# Design review: a nanobody against a Methanococcales DUF2283 protein

## The starting design and its binding site

The target was a DUF2283 domain-containing protein from Methanococcales, and the sequence used may represent a single domain of it.

Target sequence: MKKNIEVVLNSEDELYKYLEDIEEGDYFEAYFARYHVEGVVVLKDETFFKLDTKREFLGIIDFELTSVLPDLIEVAYTKSDGIRRVLKLIE

Starting nanobody (VHH): QVQLVESGGGLVQPGGRLRLSCAASGFTFNPLAMQWYRQSPGTERELVAAISFFIDRTDYGDSVKGRFTISRDNAKTTVYLEMNSLKPEDTATYYCSADIGSSDYWGRGTQVTVSS

The predicted pose of the binder on its target:
């Protein structure tokens, strides 16, 4: 059973606070402009992520969240409890 | 909602060339990747080429490296397969697929026949 918890963020400061909850092993998603990336977090350093896409072709990718902030629409992460936390950015 | 439409298949002589297109519609965000697969009767489906929409990463099946080129047009959410130096062994139904993370979408396929 998949369950989503949605949070609407009004500032970057709120985003950074929620990013602290993201840990190695969580499933991470980011949506920006017309693109998205996703994968299991294998390394996290503040806003920098190494994501195992679980696709052999794509492998492990590096993703710096701050590089896409102007276009950022949504970040989501799913912890071991199976609950997907969706962080929606209004602006 | 989502549709993948392949085109460009046909009959061609050995040594010839073809260009396949796969137009995707109905996506809010570009897929993570799009791929071309092929399958002949009695065989398993095999990866021909793959391309990422976010990063500059492509992959090719061993039997087509150097002869086939995959490319994309992000504005049209379309991928192309340029097939050169075609061989009888390339005869197959070619399928386009799109990986959006939560699910995979597939086109109906287009037939490529390489025969003298």

All structures and outcomes described here were computed, with no measured affinities behind them. Residues are numbered sequentially along each chain, without an antibody numbering scheme.

The nanobody sat across several target strands and their adjoining loops. In CDR1, Phe29 lay against target Tyr31, Arg34, Tyr35 and Ile73, Asn30 hydrogen-bonded to target Arg34 and His36, and Leu32 covered target His36 through Glu38. In CDR2, Phe54 met target Phe32, Val37 and Phe63, while Ile55 rested on target Leu58.

Binder Ala33, Ala50, Arg57 and Asp59 gathered around the target's Phe57. CDR3 contributed a salt bridge from Asp99 to target Arg55, along with backbone hydrogen bonds.

## Target His36 and the Phe57 loop

The first variant made the substitution I100L in CDR3, where Ile100 had a backbone hydrogen bond to target His36. The prediction was essentially unchanged, and the starting sequence remained the working design. Leucine kept the bond, as might be expected of a main-chain contact.

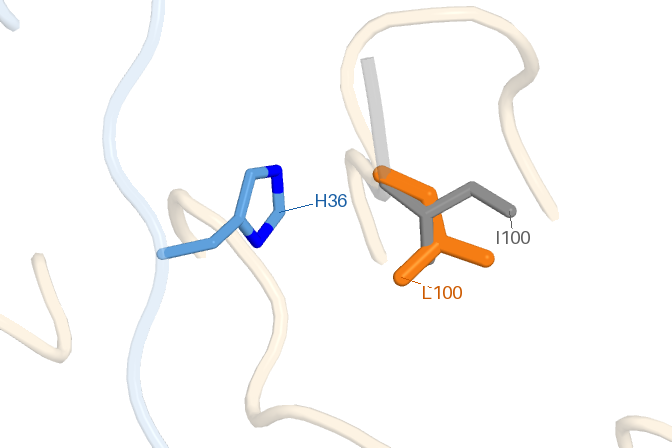
I100L beside target His36, with the old side chain in gray, the new one in orange and target residues in blue. The close-ups each come from a single predicted structure, whose polar contacts are dashed; the text follows the consensus of the predictions, so the two can differ.

R57G removed a CDR2 side chain at a position that lay against target Phe57 and Leu58 and hydrogen-bonded to the Leu58 backbone. The modelled interaction got weaker, so Arg57 stayed. Glycine only grazed target Phe57, suggesting that this loop needed a side chain long enough to cover it.

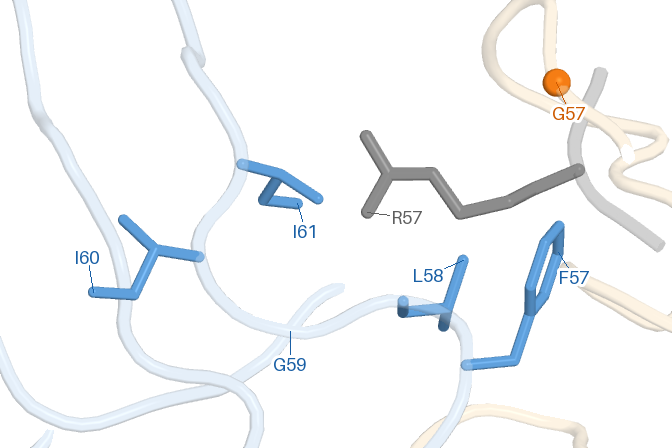
R57G with target Phe57, Leu58, Gly59, Ile60 and Ile61.

I51T put a small polar residue in place of a CDR2 isoleucine that only brushed target Phe57. This variant ranked better and became the working design. Threonine made no more contact than isoleucine had, but CDR1 shifted. Binder Asn30 and Leu32 settled against target Tyr35, and Leu32 reached target Leu58 while leaving His36 and Glu38. Binder Phe29 drew away from target Ile73. The benefit may have come indirectly, through how the loops were seated.

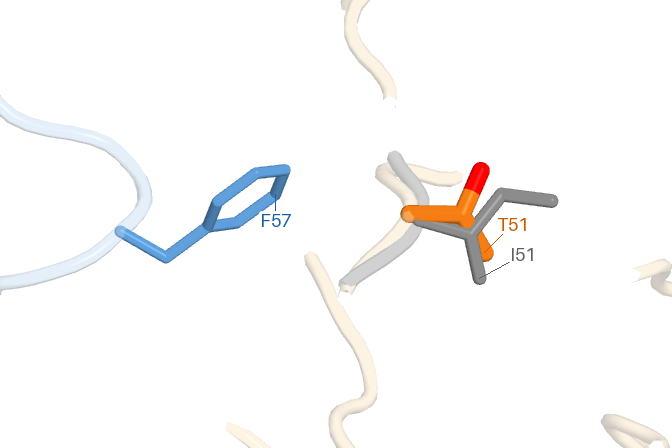
I51T near target Phe57, with the old binder superimposed on the new pose.

I100L was tried again on this background, where Ile100 had only a glancing contact with target His36. This time it came out behind in the prediction and was dropped. Leucine was just as peripheral, and binder Ser52 gained contact with target Phe57, so the contacts did not explain the decline.

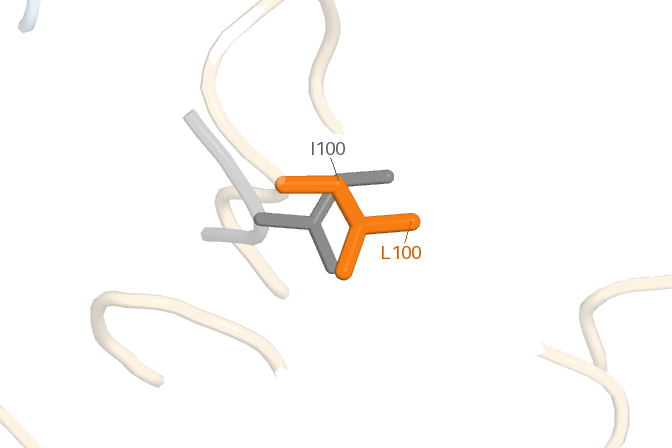
I100L, with no target residue close enough to be drawn.

A33G and I100V shortened both a CDR1 residue resting on target Phe57 and Leu58 and the CDR3 residue near target His36. The predicted effect was strongly negative, and neither was kept. Gly33 scarcely reached the loop, Val100 had no stable contact, and binder Ile55 came off target Leu58. Losing alanine's methyl group may have loosened a close hydrophobic fit, although its effect could not be separated from valine's.

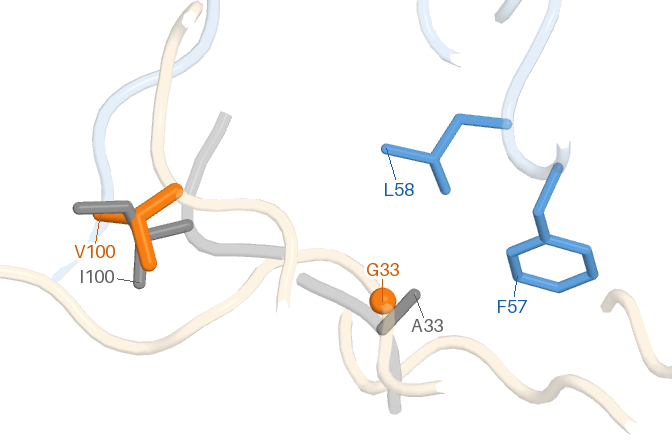
A33G and I100V with target Phe57 and Leu58.

## CDR3 and target Arg55

G101E added an acidic side chain where glycine had skimmed target His36, Glu38 and Arg55. It was predicted to be tolerated without a gain, and was not adopted. Glu101 only grazed target His36, while neighbouring Ser102 formed hydrogen bonds with target Glu38 and Arg55. The new charge found no salt-bridge partner, which may be why it added little.

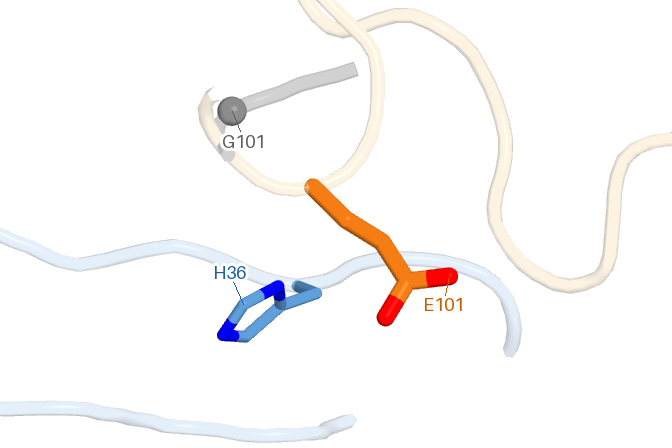
G101E beside target His36.

D99G and S103D moved a negative charge along CDR3. Asp99 had lain against target Arg55 and formed a salt bridge with it, whereas Ser103 had hardly reached it. The variant ranked worse and was set aside. Asp103 and Gly101 made backbone hydrogen bonds to that arginine, but Gly99 kept only slight contact, and binder Phe54 left target Phe63. Those bonds apparently did not compensate for the lost charge pairing and packing.

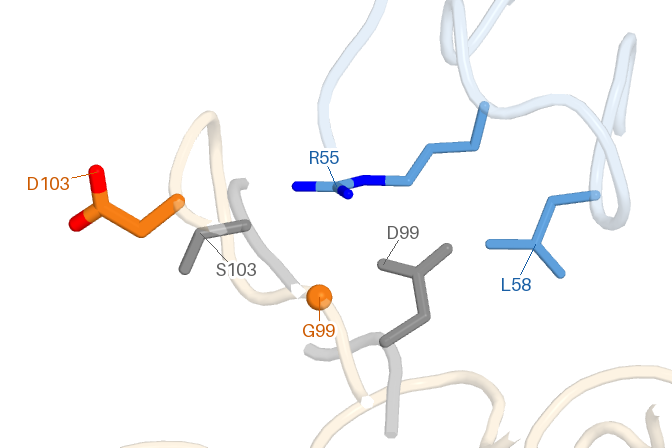
D99G and S103D with target Arg55 and Leu58.

## The Phe57 loop and the strand around Tyr35

A33S and A50K replaced the binder's alanines beside target Phe57, of which Ala33 also touched target Leu58. The pair was predicted to be damaging, and both alanines stayed. Ser33 and Lys50 still met target Phe57, but position 33 lost Leu58. CDR1 also rearranged, with Asn30 and Leu32 leaving target Tyr35 and Leu32 exchanging target Val37 for His36 and Arg55. Added polarity or bulk may have disturbed the fit around the aromatic ring.

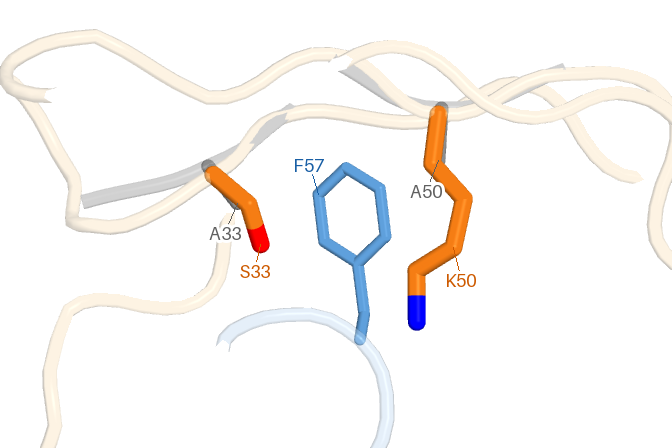
A33S and A50K around target Phe57, with the old binder superimposed on the new pose.

N30V and D99W came next. Asn30 had shared a main-chain hydrogen bond with target Arg34 and rested on target Tyr35, while Asp99 had paired with target Arg55. The predicted effect was negative, leaving the working design unchanged. Val30 kept asparagine's contacts and added a backbone bond to target His36. Trp99 spread over target Glu38, Thr53, Arg55 and Leu58, but could not form the salt bridge. Binder Phe54 and Ile55 also lost target Phe63 and Leu58, respectively. As with D99G, removing the acid was a plausible, though unisolated, cause.

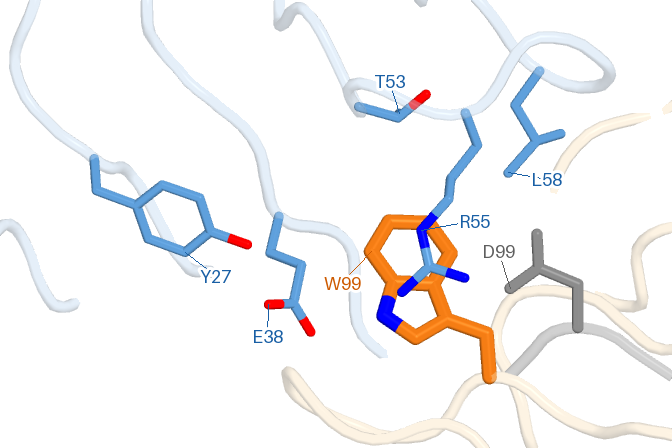
D99W with target Tyr27, Glu38, Thr53, Arg55 and Leu58.

F53H and F54V altered adjacent CDR2 aromatics. Phe53 had only brushed target Tyr35, but Phe54 had lain against target Phe32, Val37, Ile61 and Phe63. The modelled interaction weakened, and both phenylalanines were retained. His53 made closer contact with target Tyr35, whereas Val54 merely skimmed target His36, Val37 and Ile61. Valine was probably too small for this hydrophobic patch.

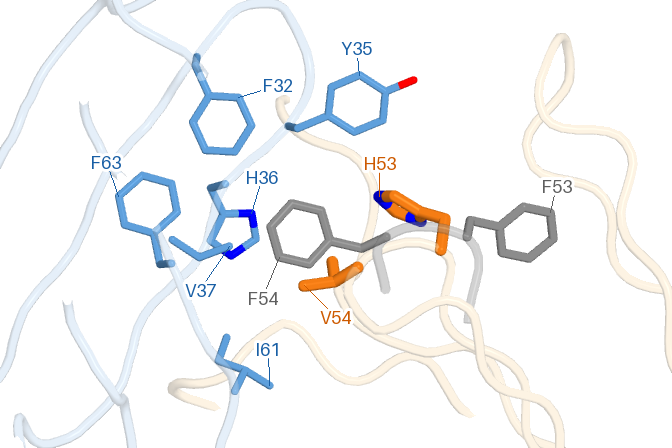
F54V and F53H with target Phe32, Tyr35, His36, Val37, Ile61 and Phe63.

F27V and T58S changed a CDR1 residue with a backbone hydrogen bond to target Arg34 and a CDR2 residue at the fringe of target Phe57. This variant fell behind in the prediction and was discarded. Val27 made no lasting contact, Ser58 remained marginal, and binder Leu32 and Ile55 lost target Tyr35 and Leu58, respectively. The Phe27 ring may have helped hold CDR1 in shape, although the pair left that uncertain.

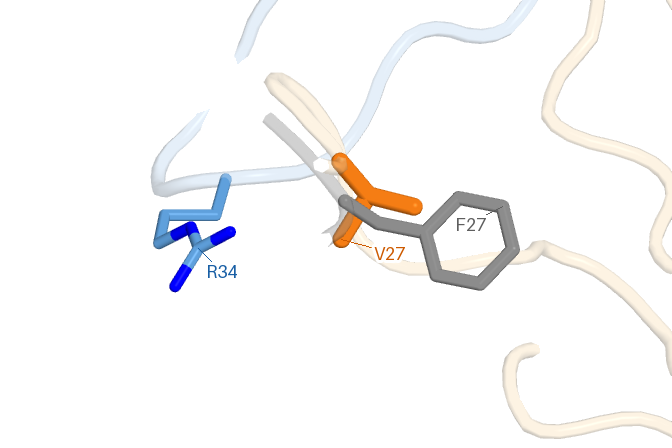
F27V near target Arg34.

## Both sides of the site

F29L was combined with R57G. Phe29 had covered target Tyr31, Arg34, Tyr35 and His36, while Arg57 had rested on target Phe57 and hydrogen-bonded to the backbone of target Leu58 and Ile60. The combination ranked worse and was not kept. Leu29 held only target His36, and Gly57 had no persistent contact. Because R57G had already been unfavorable alone, the cost of the smaller side chain at 29 remained unclear.

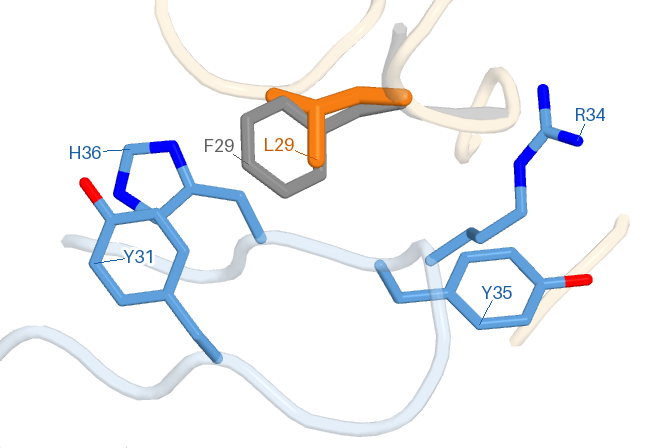
F29L with target Tyr31, Arg34, Tyr35 and His36.

F29Q and R57N placed polar amides at the same positions, replacing the ring over the target's Tyr35 region and the arginine on its Phe57 loop. The modelled interaction became much weaker, and the working design stood. Gln29 only grazed target Tyr31, Arg34 and His36. Asn57 met target Phe57 without the backbone bonds, and binder Ile55 lost target Leu58. The amides probably offered too little nonpolar surface to these patches.

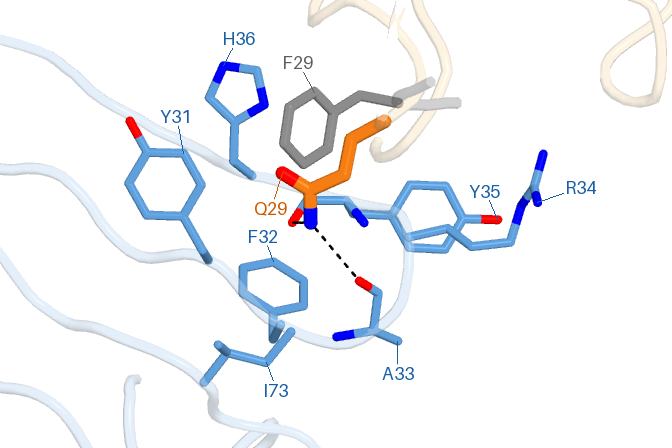
F29Q with target Tyr31 through His36 and Ile73.

D59E and D104Y changed a CDR2 acid beside target Phe57 and a CDR3 acid that, in the working design, formed a salt bridge with target Arg55. The ranking hardly moved, so neither was carried forward. Glu59 preserved its contact, Tyr104 lay against the arginine, and binder Ser52, Phe54 and Gly101 gained contacts. This salt bridge appeared replaceable, perhaps because Asp99 was still present.

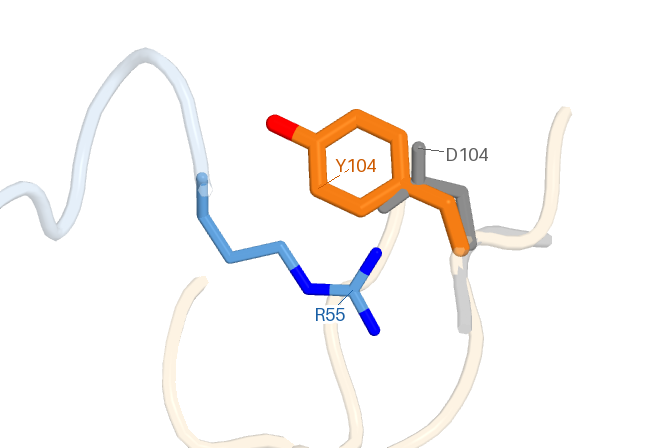
D104Y beside target Arg55.

N30F and R57L replaced the asparagine on target Arg34 and Tyr35 and the arginine on the target's Phe57 loop. The pair was predicted to be advantageous and joined I51T in the working design. Phe30 kept the main-chain bond to target Arg34, lay against both Arg34 and Tyr35, and added a backbone bond to target His36. Leu57 gave up arginine's hydrogen bonds but covered target Phe57 and Leu58. Binder Phe29 and Leu32 left target Tyr35, regaining Ile73 and His36/Glu38, respectively, and Phe29 also left His36. Better hydrophobic coverage was a likely explanation, though neither substitution was tested alone.

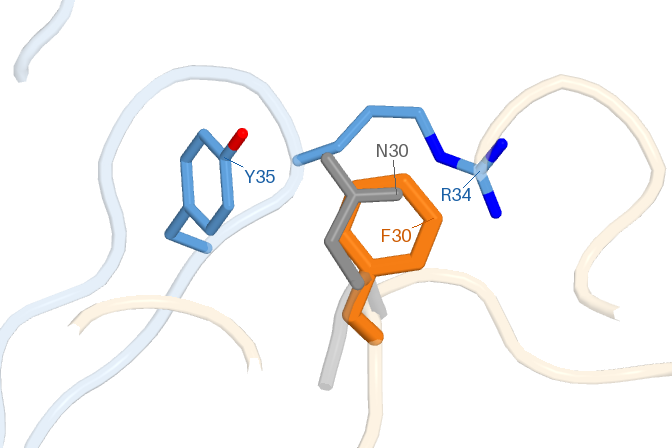
N30F with target Arg34 and Tyr35.

A50R introduced a long, charged side chain where alanine had rested on target Phe57. The predicted effect was neutral, and Ala50 stayed. Arginine kept that contact and added no salt bridge. Position 50 evidently had room for a large residue in this background, so size there alone was a doubtful explanation for the earlier A33S/A50K result.

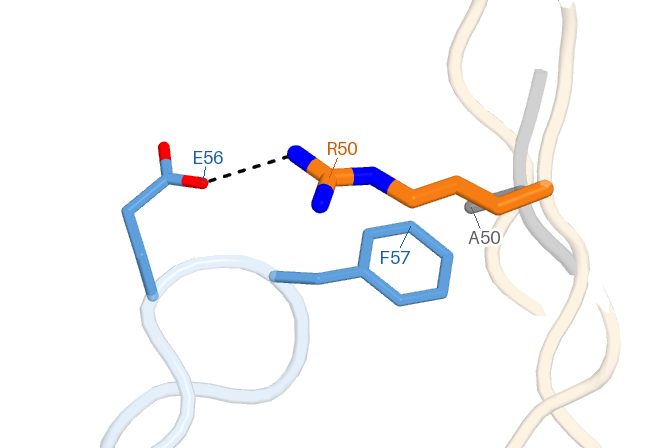
A50R with target Glu56 and Phe57.

## The resulting design

The best design carried N30F, I51T and R57L. It ranked far better than the start, with moderate confidence in its predicted interface.

Final sequence: QVQLVESGGGLVQPGGRLRLSCAASGFTFFPLAMQWYRQSPGTERELVAATSFFIDLTDYGDSVKGRFTISRDNAKTTVYLEMNSLKPEDTATYYCSADIGSSDYWGRGTQVTVSS

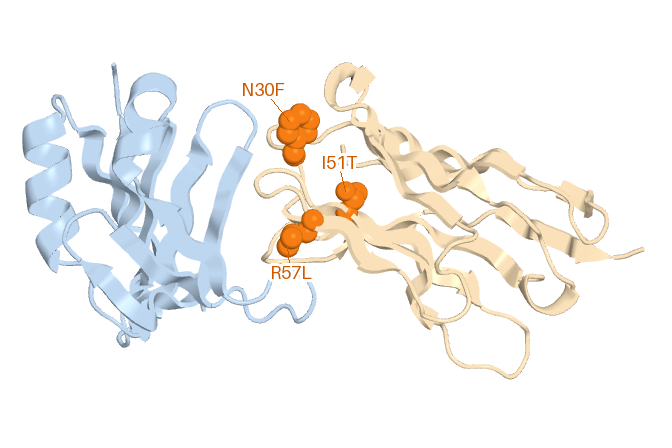
The whole final complex, with the target in pale blue, the binder in pale orange and the side chains that differ from the start as orange spheres.

## What this target wants from a binder

The predictions favored hydrophobic coverage of both the target's Tyr31–Val37 stretch and its Phe57–Leu58 loop. On the former, the preferred design used aromatic rings at binder positions 29, 30 and 54, with a main-chain hydrogen bond from 30 to target Arg34. On the latter, it used a small nonpolar alanine at 33 and leucine at 57. Target Arg55 appeared best served by an acid at 99, and threonine at 51 helped without a clear direct contact.

Positions 50, 59, 101 and 104 accepted some changes without predicted benefit. The predictions argued against glycine at 57 and, in the later background, leucine at 100. With less certainty, since the substitutions came in pairs, they also disfavored shrinking the aromatics at 27, 29 and 54, placing polar amides at 29 and 57, changing Ala33 to glycine or serine, and removing the charge at 99.